Client: What is the target, and where is the site?

Consultant: It is a NifU-like iron-sulfur cluster biosynthesis protein from Desulfomonile tiedjei, possibly just one domain. The site spans several strands, neighbouring loops and part of a helix.

Client: Here is the target: MSSDDAFDEVQDMILQDAAKVFSPRLIEFFLHPRNYGQLQEFNYYAAIEGSCGETVVIYILVYEGKVNRVGFVTDGCGPTMACVSAITCMAEGLPISEAAEIKAGDLIDYLGGLPEDKRDCAEVAVRALQTVLEKIG

And the starting 65-residue minibinder: PRYRIEVEEVDGLARLRLYDEDGELLAVEDAEPHMPYFAAAKLALRYGKPVVIRPDGDYLDVDIQ

Modelled complex:
Amino acid sequence: MSSDDAFDEVQDMILQDAAKVFSPRLIEFFLHPRNYGQLQEFNYYAAIEGSCGETVVIYILVYEGKVNRVGFVTDGCGPTMACVSAITCMAEGLPISEAAEIKAGDLIDYLGGLPEDKRDCAEVAVRALQTVLEKIG
Amino acid sequence: PRYRIEVEEVDGLARLRLYDEDGELLAVEDAEPHMPYFAAAKLALRYGKPVVIRPDGDYLDVDIQ
Repeated sequence: MSSDDAFDEVQDMILQDAAKVFSPRLIEFFLHPRNYGQLQEFNYYAAIEGSCGETVVIYILVYEGKVNRVGFVTDGCGPTMACVSAITCMAEGLPISEAAEIKAGDLIDYLGGLPEDKRDCAEVAVRALQTVLEKIG
Repeated sequence: PRYRIEVEEVDGLARLRLYDEDGELLAVEDAEPHMPYFAAAKLALRYGKPVVIRPDGDYLDVDIQ
């Protein structure tokens, strides 16, 4: 049995376990996060620390009162990655006032649900977005 | 408080210098150069949270709780 076969078995077990707790949409954001990385051009960026000590950074470019571009970087876990990626997608294109109204419940609904013990990940993502938007507002 | 972070490339690393609002140097750290703004945010977070950072010419203007 080659080392590639053992790696594939571990990967399959991780995905099977994730599918037991997380929605397909959350898993998609976890595997293929949108908006990851520093923007080439941005006005501000903000950083918060999540409940597990993870850092979440959001970069924002505002144009004509709307969220034109959003980028993010985090050293957090998969659910945090998915939540922050998803909220940047929800905020992109919105007027600042509407983006500031996104709540954890909206994000959880957008993701198709989130286990109760991971709801803090949604709250961290919302707070990170609100933090960067407060400076622009 | 309003802080500043200077980011300089030194020997293939990003050197971060954090100054307080009086211009006193509080910290110096070296980080991987591909994400210097993330490293700057992590440095600033040690002094308070949340942190909002704006590029300002050669410096990062840092607003720490």

Consultant: All structures and binding effects here come from computation, not measurement.

Client: What does Y37T, in the binder's first helix, do in round one?

Consultant: It is predicted to bind more tightly, and is kept. Tyr37 lay against the target's Gln38, Phe42, Tyr45 and Tyr59. Threonine gives up Phe42 but adds hydrogen bonds to Gln38 and Tyr59, so a short side chain with a hydroxyl seems to suit these polar groups.

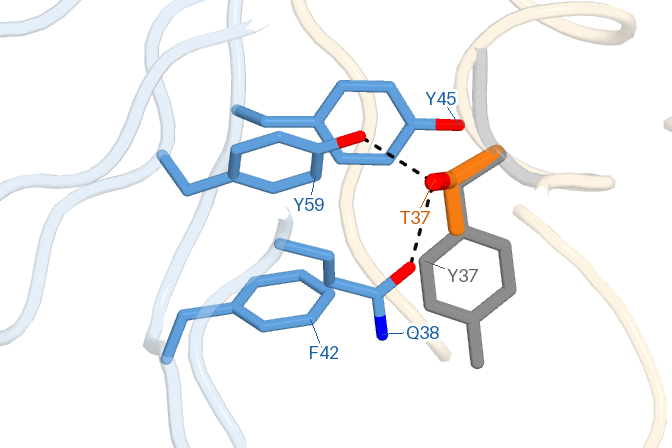
Y37T beside target Gln38, Phe42, Tyr45 and Tyr59, with the old side chain gray, the new one orange and target residues blue. Here and below, any dashes link polar atoms that lie close in one sampled model; the text goes by what most predictions agree on, which may be fewer bonds.

Client: And F38W in that helix, with P50S and I53F in strand four?

Consultant: The trio is superior by the score and carries forward. Trp38 covers the same target patch as phenylalanine: Thr55, Val57, Val73, Thr74 and Asp75. Ser50 only grazes the target's Thr131, where proline rested, and Phe53 preserves backbone pairing with its Tyr45. The binder's Lys42 and Lys49 trade salt bridges for hydrogen bonds. Tryptophan's broader ring may help, but no mutation can be credited alone.

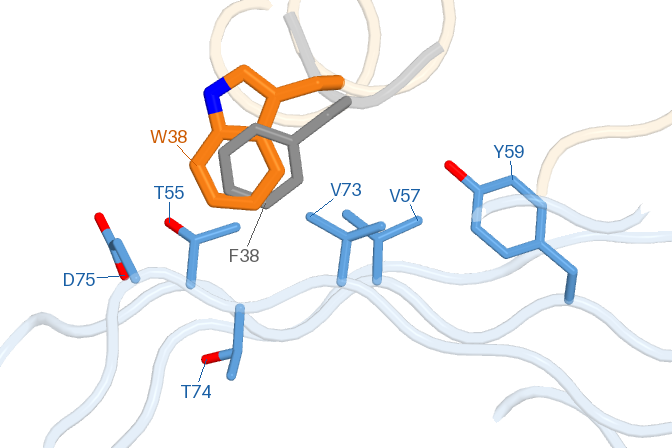
F38W with target Thr55, Val57, Val73, Thr74 and Asp75.

Client: What about V51T and R54F in strand four, plus Q65E at the binder's end?

Consultant: Predicted binding is much weaker, with no reliable placement. Previously Val51 paired its backbone with the target's Ala47, Arg54 leaned on its Tyr44, and Gln65 brushed its Lys135. The damaging change cannot be singled out.

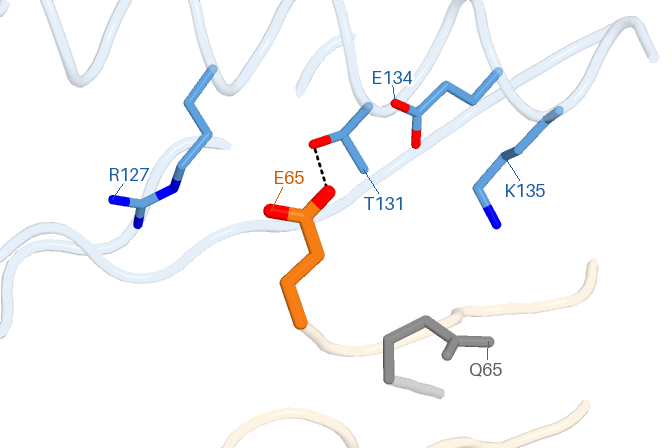
Q65E near target Arg127, Thr131, Glu134 and Lys135.

Client: How do L45I, in the first helix, and R54L fare?

Consultant: They are far inferior by the score. Ile45 retains leucine's contacts with the target's Ala47 and Ile48 and adds Glu49 and Thr55, while Leu54 still meets its Tyr44. These contacts don't explain the drop, though isoleucine generally favors helices less than leucine.

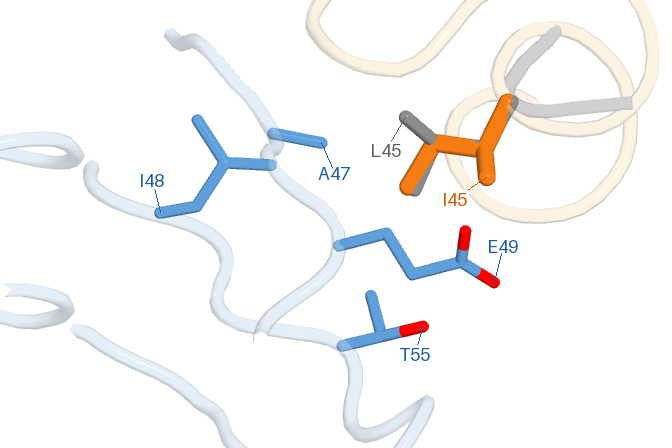
L45I among target Ala47, Ile48, Glu49 and Thr55.

Client: Round five pairs T37K with F53R. What happens?

Consultant: The variant is predicted to bind far more weakly, and its position is uncertain. Thr37 and Phe53 both sat against the target's Tyr45. Long, charged replacements may fit poorly there and disrupt threonine's hydrogen bonds.

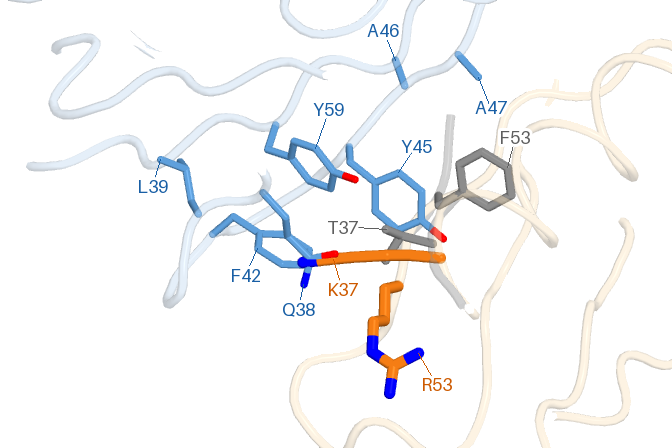
T37K and F53R laid onto the earlier design's pose, near target Gln38, Phe42, Tyr45 and Tyr59.

Client: And P55K alone, in strand four?

Consultant: It is inferior by the score. Proline rested on the target's Phe42, whereas lysine just skims its Asn43. Losing that nonpolar contact, or proline's rigidity, probably accounts for it.

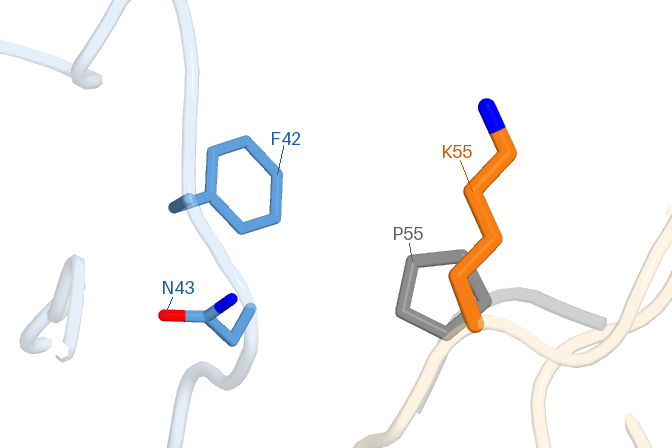
P55K beside target Phe42 and Asn43.

Client: What comes of T37F, W38L and F53I?

Consultant: Much weaker binding is predicted. Phe37 reaches the target's Phe42 but cannot hydrogen-bond to its Gln38 and Tyr59. Leu38 makes only glancing contact where tryptophan lay broadly, and Ile53 preserves the strand pairing. The two helix changes look the likelier causes.

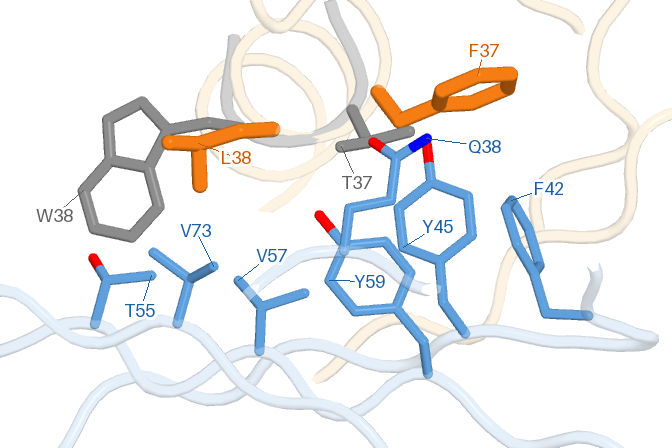
T37F and W38L with target Gln38, Phe42, Tyr45, Val57, Tyr59 and Val73.

Client: How about L45F with L60N, in strand five?

Consultant: That pair is far inferior by the score, without a dependable pose. Leu45 nestled against the target's Ala47 and Ile48, and Leu60 against its Tyr45. A ring could crowd the first spot, and asparagine could weaken the second's hydrophobic contact.

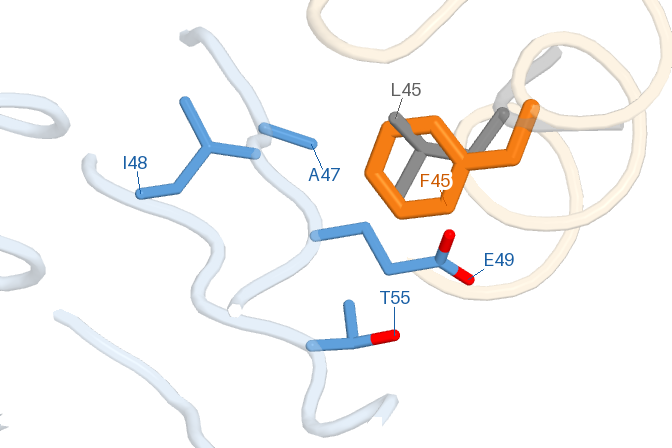
L45F near target Ala47, Ile48, Glu49 and Thr55.

Client: What does M35L do in the loop before the first helix?

Consultant: Predicted binding is about the same, so methionine stays. It touches the target's Val73, while leucine touches Gln38 instead. Neither contact appears decisive.

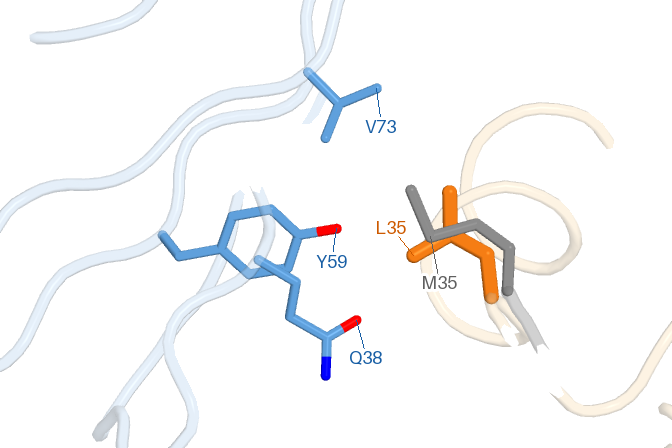
M35L near target Gln38, Tyr59 and Val73.

Client: And W38T, L45F and F53W together?

Consultant: They are predicted to bind much more weakly, and no trustworthy arrangement emerges. Threonine is probably too small for Trp38's patch, while larger rings might crowd the target's Ala47 and Tyr45. Their effects cannot be separated.

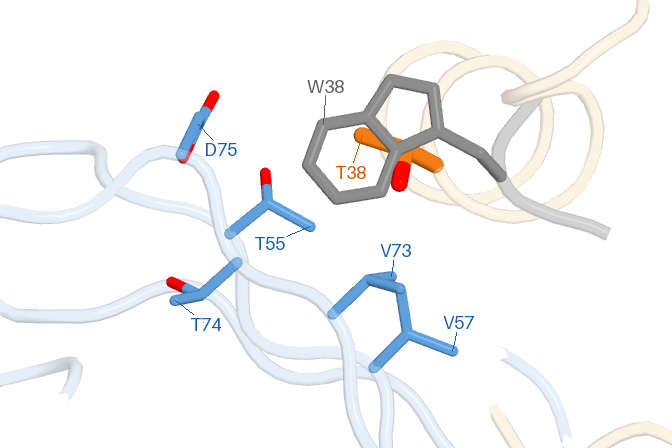
W38T with target Thr55, Val57, Val73, Thr74 and Asp75.

Client: Round eleven combines F53L with D63Y, in strand five. How does it compare?

Consultant: It is superior by the score and becomes the best design so far. Leu53 still pairs with and lies against the target's Tyr45. Tyr63 stays on its Lys135 but lacks aspartate's salt bridge. The binder's Val51 and Val52 gain contacts with the target's Ala47 and Tyr44 respectively, and Thr37 recovers a backbone hydrogen bond to Tyr45, lost in round two. The strand may sit more snugly, through either mutation.

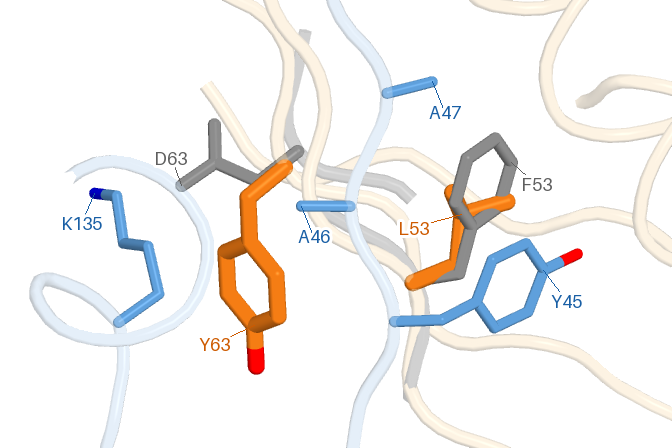
F53L and D63Y with target Tyr45, Ala46, Ala47 and Lys135.

Client: What about E8R, in the binder's first strand?

Consultant: Tighter binding is predicted, and it is retained. Neither side chain holds a lasting contact with the target. Elsewhere, the binder's Val52 and Tyr63 shift from the target's Lys135 to Ile136, which Arg54 also reaches. Reversing the charge might act indirectly, but the contacts don't show how.

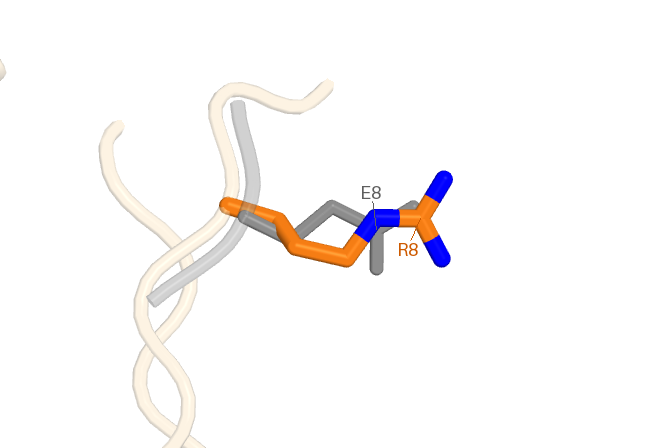
E8R, with no target residue close enough to be drawn.

Client: And T37I with V51Q?

Consultant: By the score this is far inferior, with no credible pose. Isoleucine lacks the hydroxyl that Thr37 offers the target's Gln38 and Tyr59. Glutamine puts a longer, polar group where Val51 met the target's Ala47. Either could be responsible.

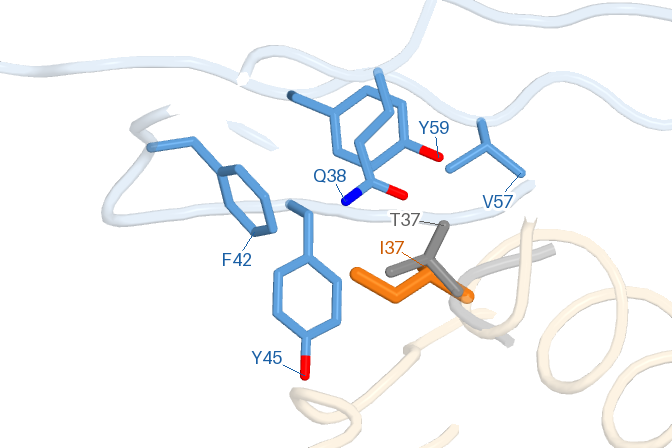
T37I among target Gln38, Phe42, Tyr45 and Tyr59.

Client: What follows from V51A, V52I and L53S, all along strand four?

Consultant: The design is predicted to bind more weakly. Backbone pairing survives, but Ala51 loses valine's packing on the target's Ala47, and Ile52 exchanges its Ile136 for Glu134. Ser53 still touches the target's Tyr45, with less nonpolar surface. Side-chain fit seems to matter alongside pairing.

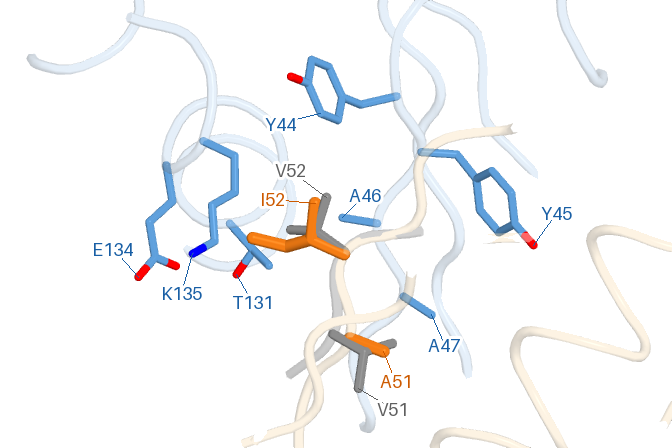
V52I and V51A near target Tyr44, Ala47, Thr131 and Glu134.

Client: How does A41K, in the first helix, turn out?

Consultant: Predicted binding is far weaker, and the complex is uncertain. Ala41 sits in light contact with the target's Tyr45, Ala47 and Val57. That largely nonpolar space probably has no room for a long, charged lysine.

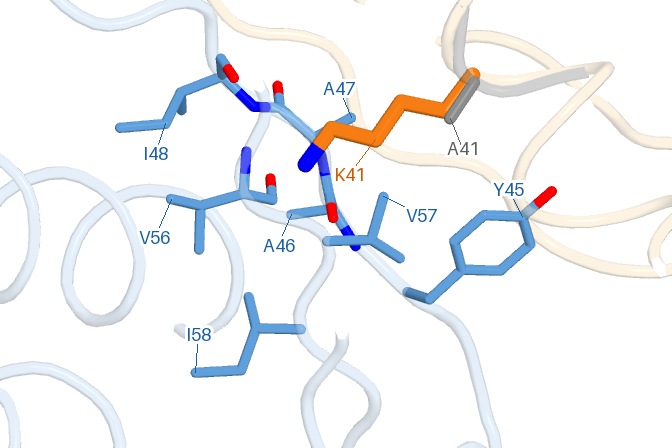
A41K laid onto the earlier design's pose, near target Tyr45, Ala47 and Val57.

Client: And V51W, L53W and Y63M?

Consultant: They are far inferior by the score, yielding no convincing placement. Val51 and Leu53 paired with the target's Ala47 and Tyr45, and Tyr63 rested on its Ile136. Two tryptophans may overfill the strand junction, though methionine could contribute too.

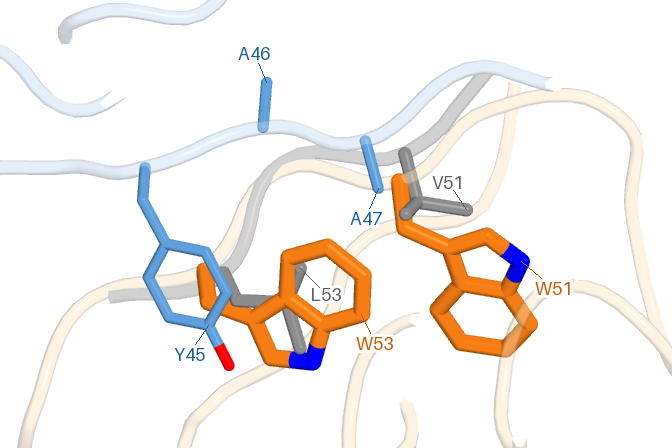
V51W and L53W beside target Tyr45, Ala46 and Ala47.

Client: Which design is best overall?

Consultant: The round twelve design, carrying E8R, Y37T, F38W, P50S, I53L and D63Y relative to the start. It is predicted to bind much more tightly than the starting design, with a confidently modelled interface.

Its sequence is: PRYRIEVREVDGLARLRLYDEDGELLAVEDAEPHMPTWAAAKLALRYGKSVVLRPDGDYLDVYIQ

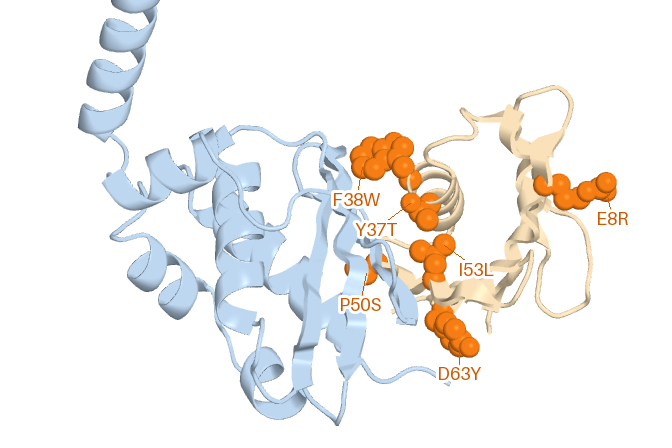
The whole final complex, with the target pale blue, the binder pale orange and side chains that differ from the start as orange spheres.

Client: So what does this target want from a binder?

Consultant: The predictions favor a strand and a helix working together. On the strand, binder positions 51 and 53 pair with the target's Ala47 and Tyr45, carrying medium-sized hydrophobic side chains such as valine and leucine. Binder Val52, Arg54 and Tyr63 gather around the target's Ile136, and Pro55 covers its Phe42.

On the binder's helix, they favor threonine at 37 to hydrogen-bond with the target's Gln38 and Tyr59, a large aromatic at 38 over its Val57 and Val73, little alanine at 41, and leucine at 45. Away from the interface, arginine is preferred to glutamate at binder position 8.

They disfavor lysine at binder positions 41 and 55. Less certainly, since these mutations came in combinations, they argue against shrinking 38, removing the hydroxyl at 37, replacing Leu45 or Arg54, and putting tryptophan or polar side chains at 51 and 53.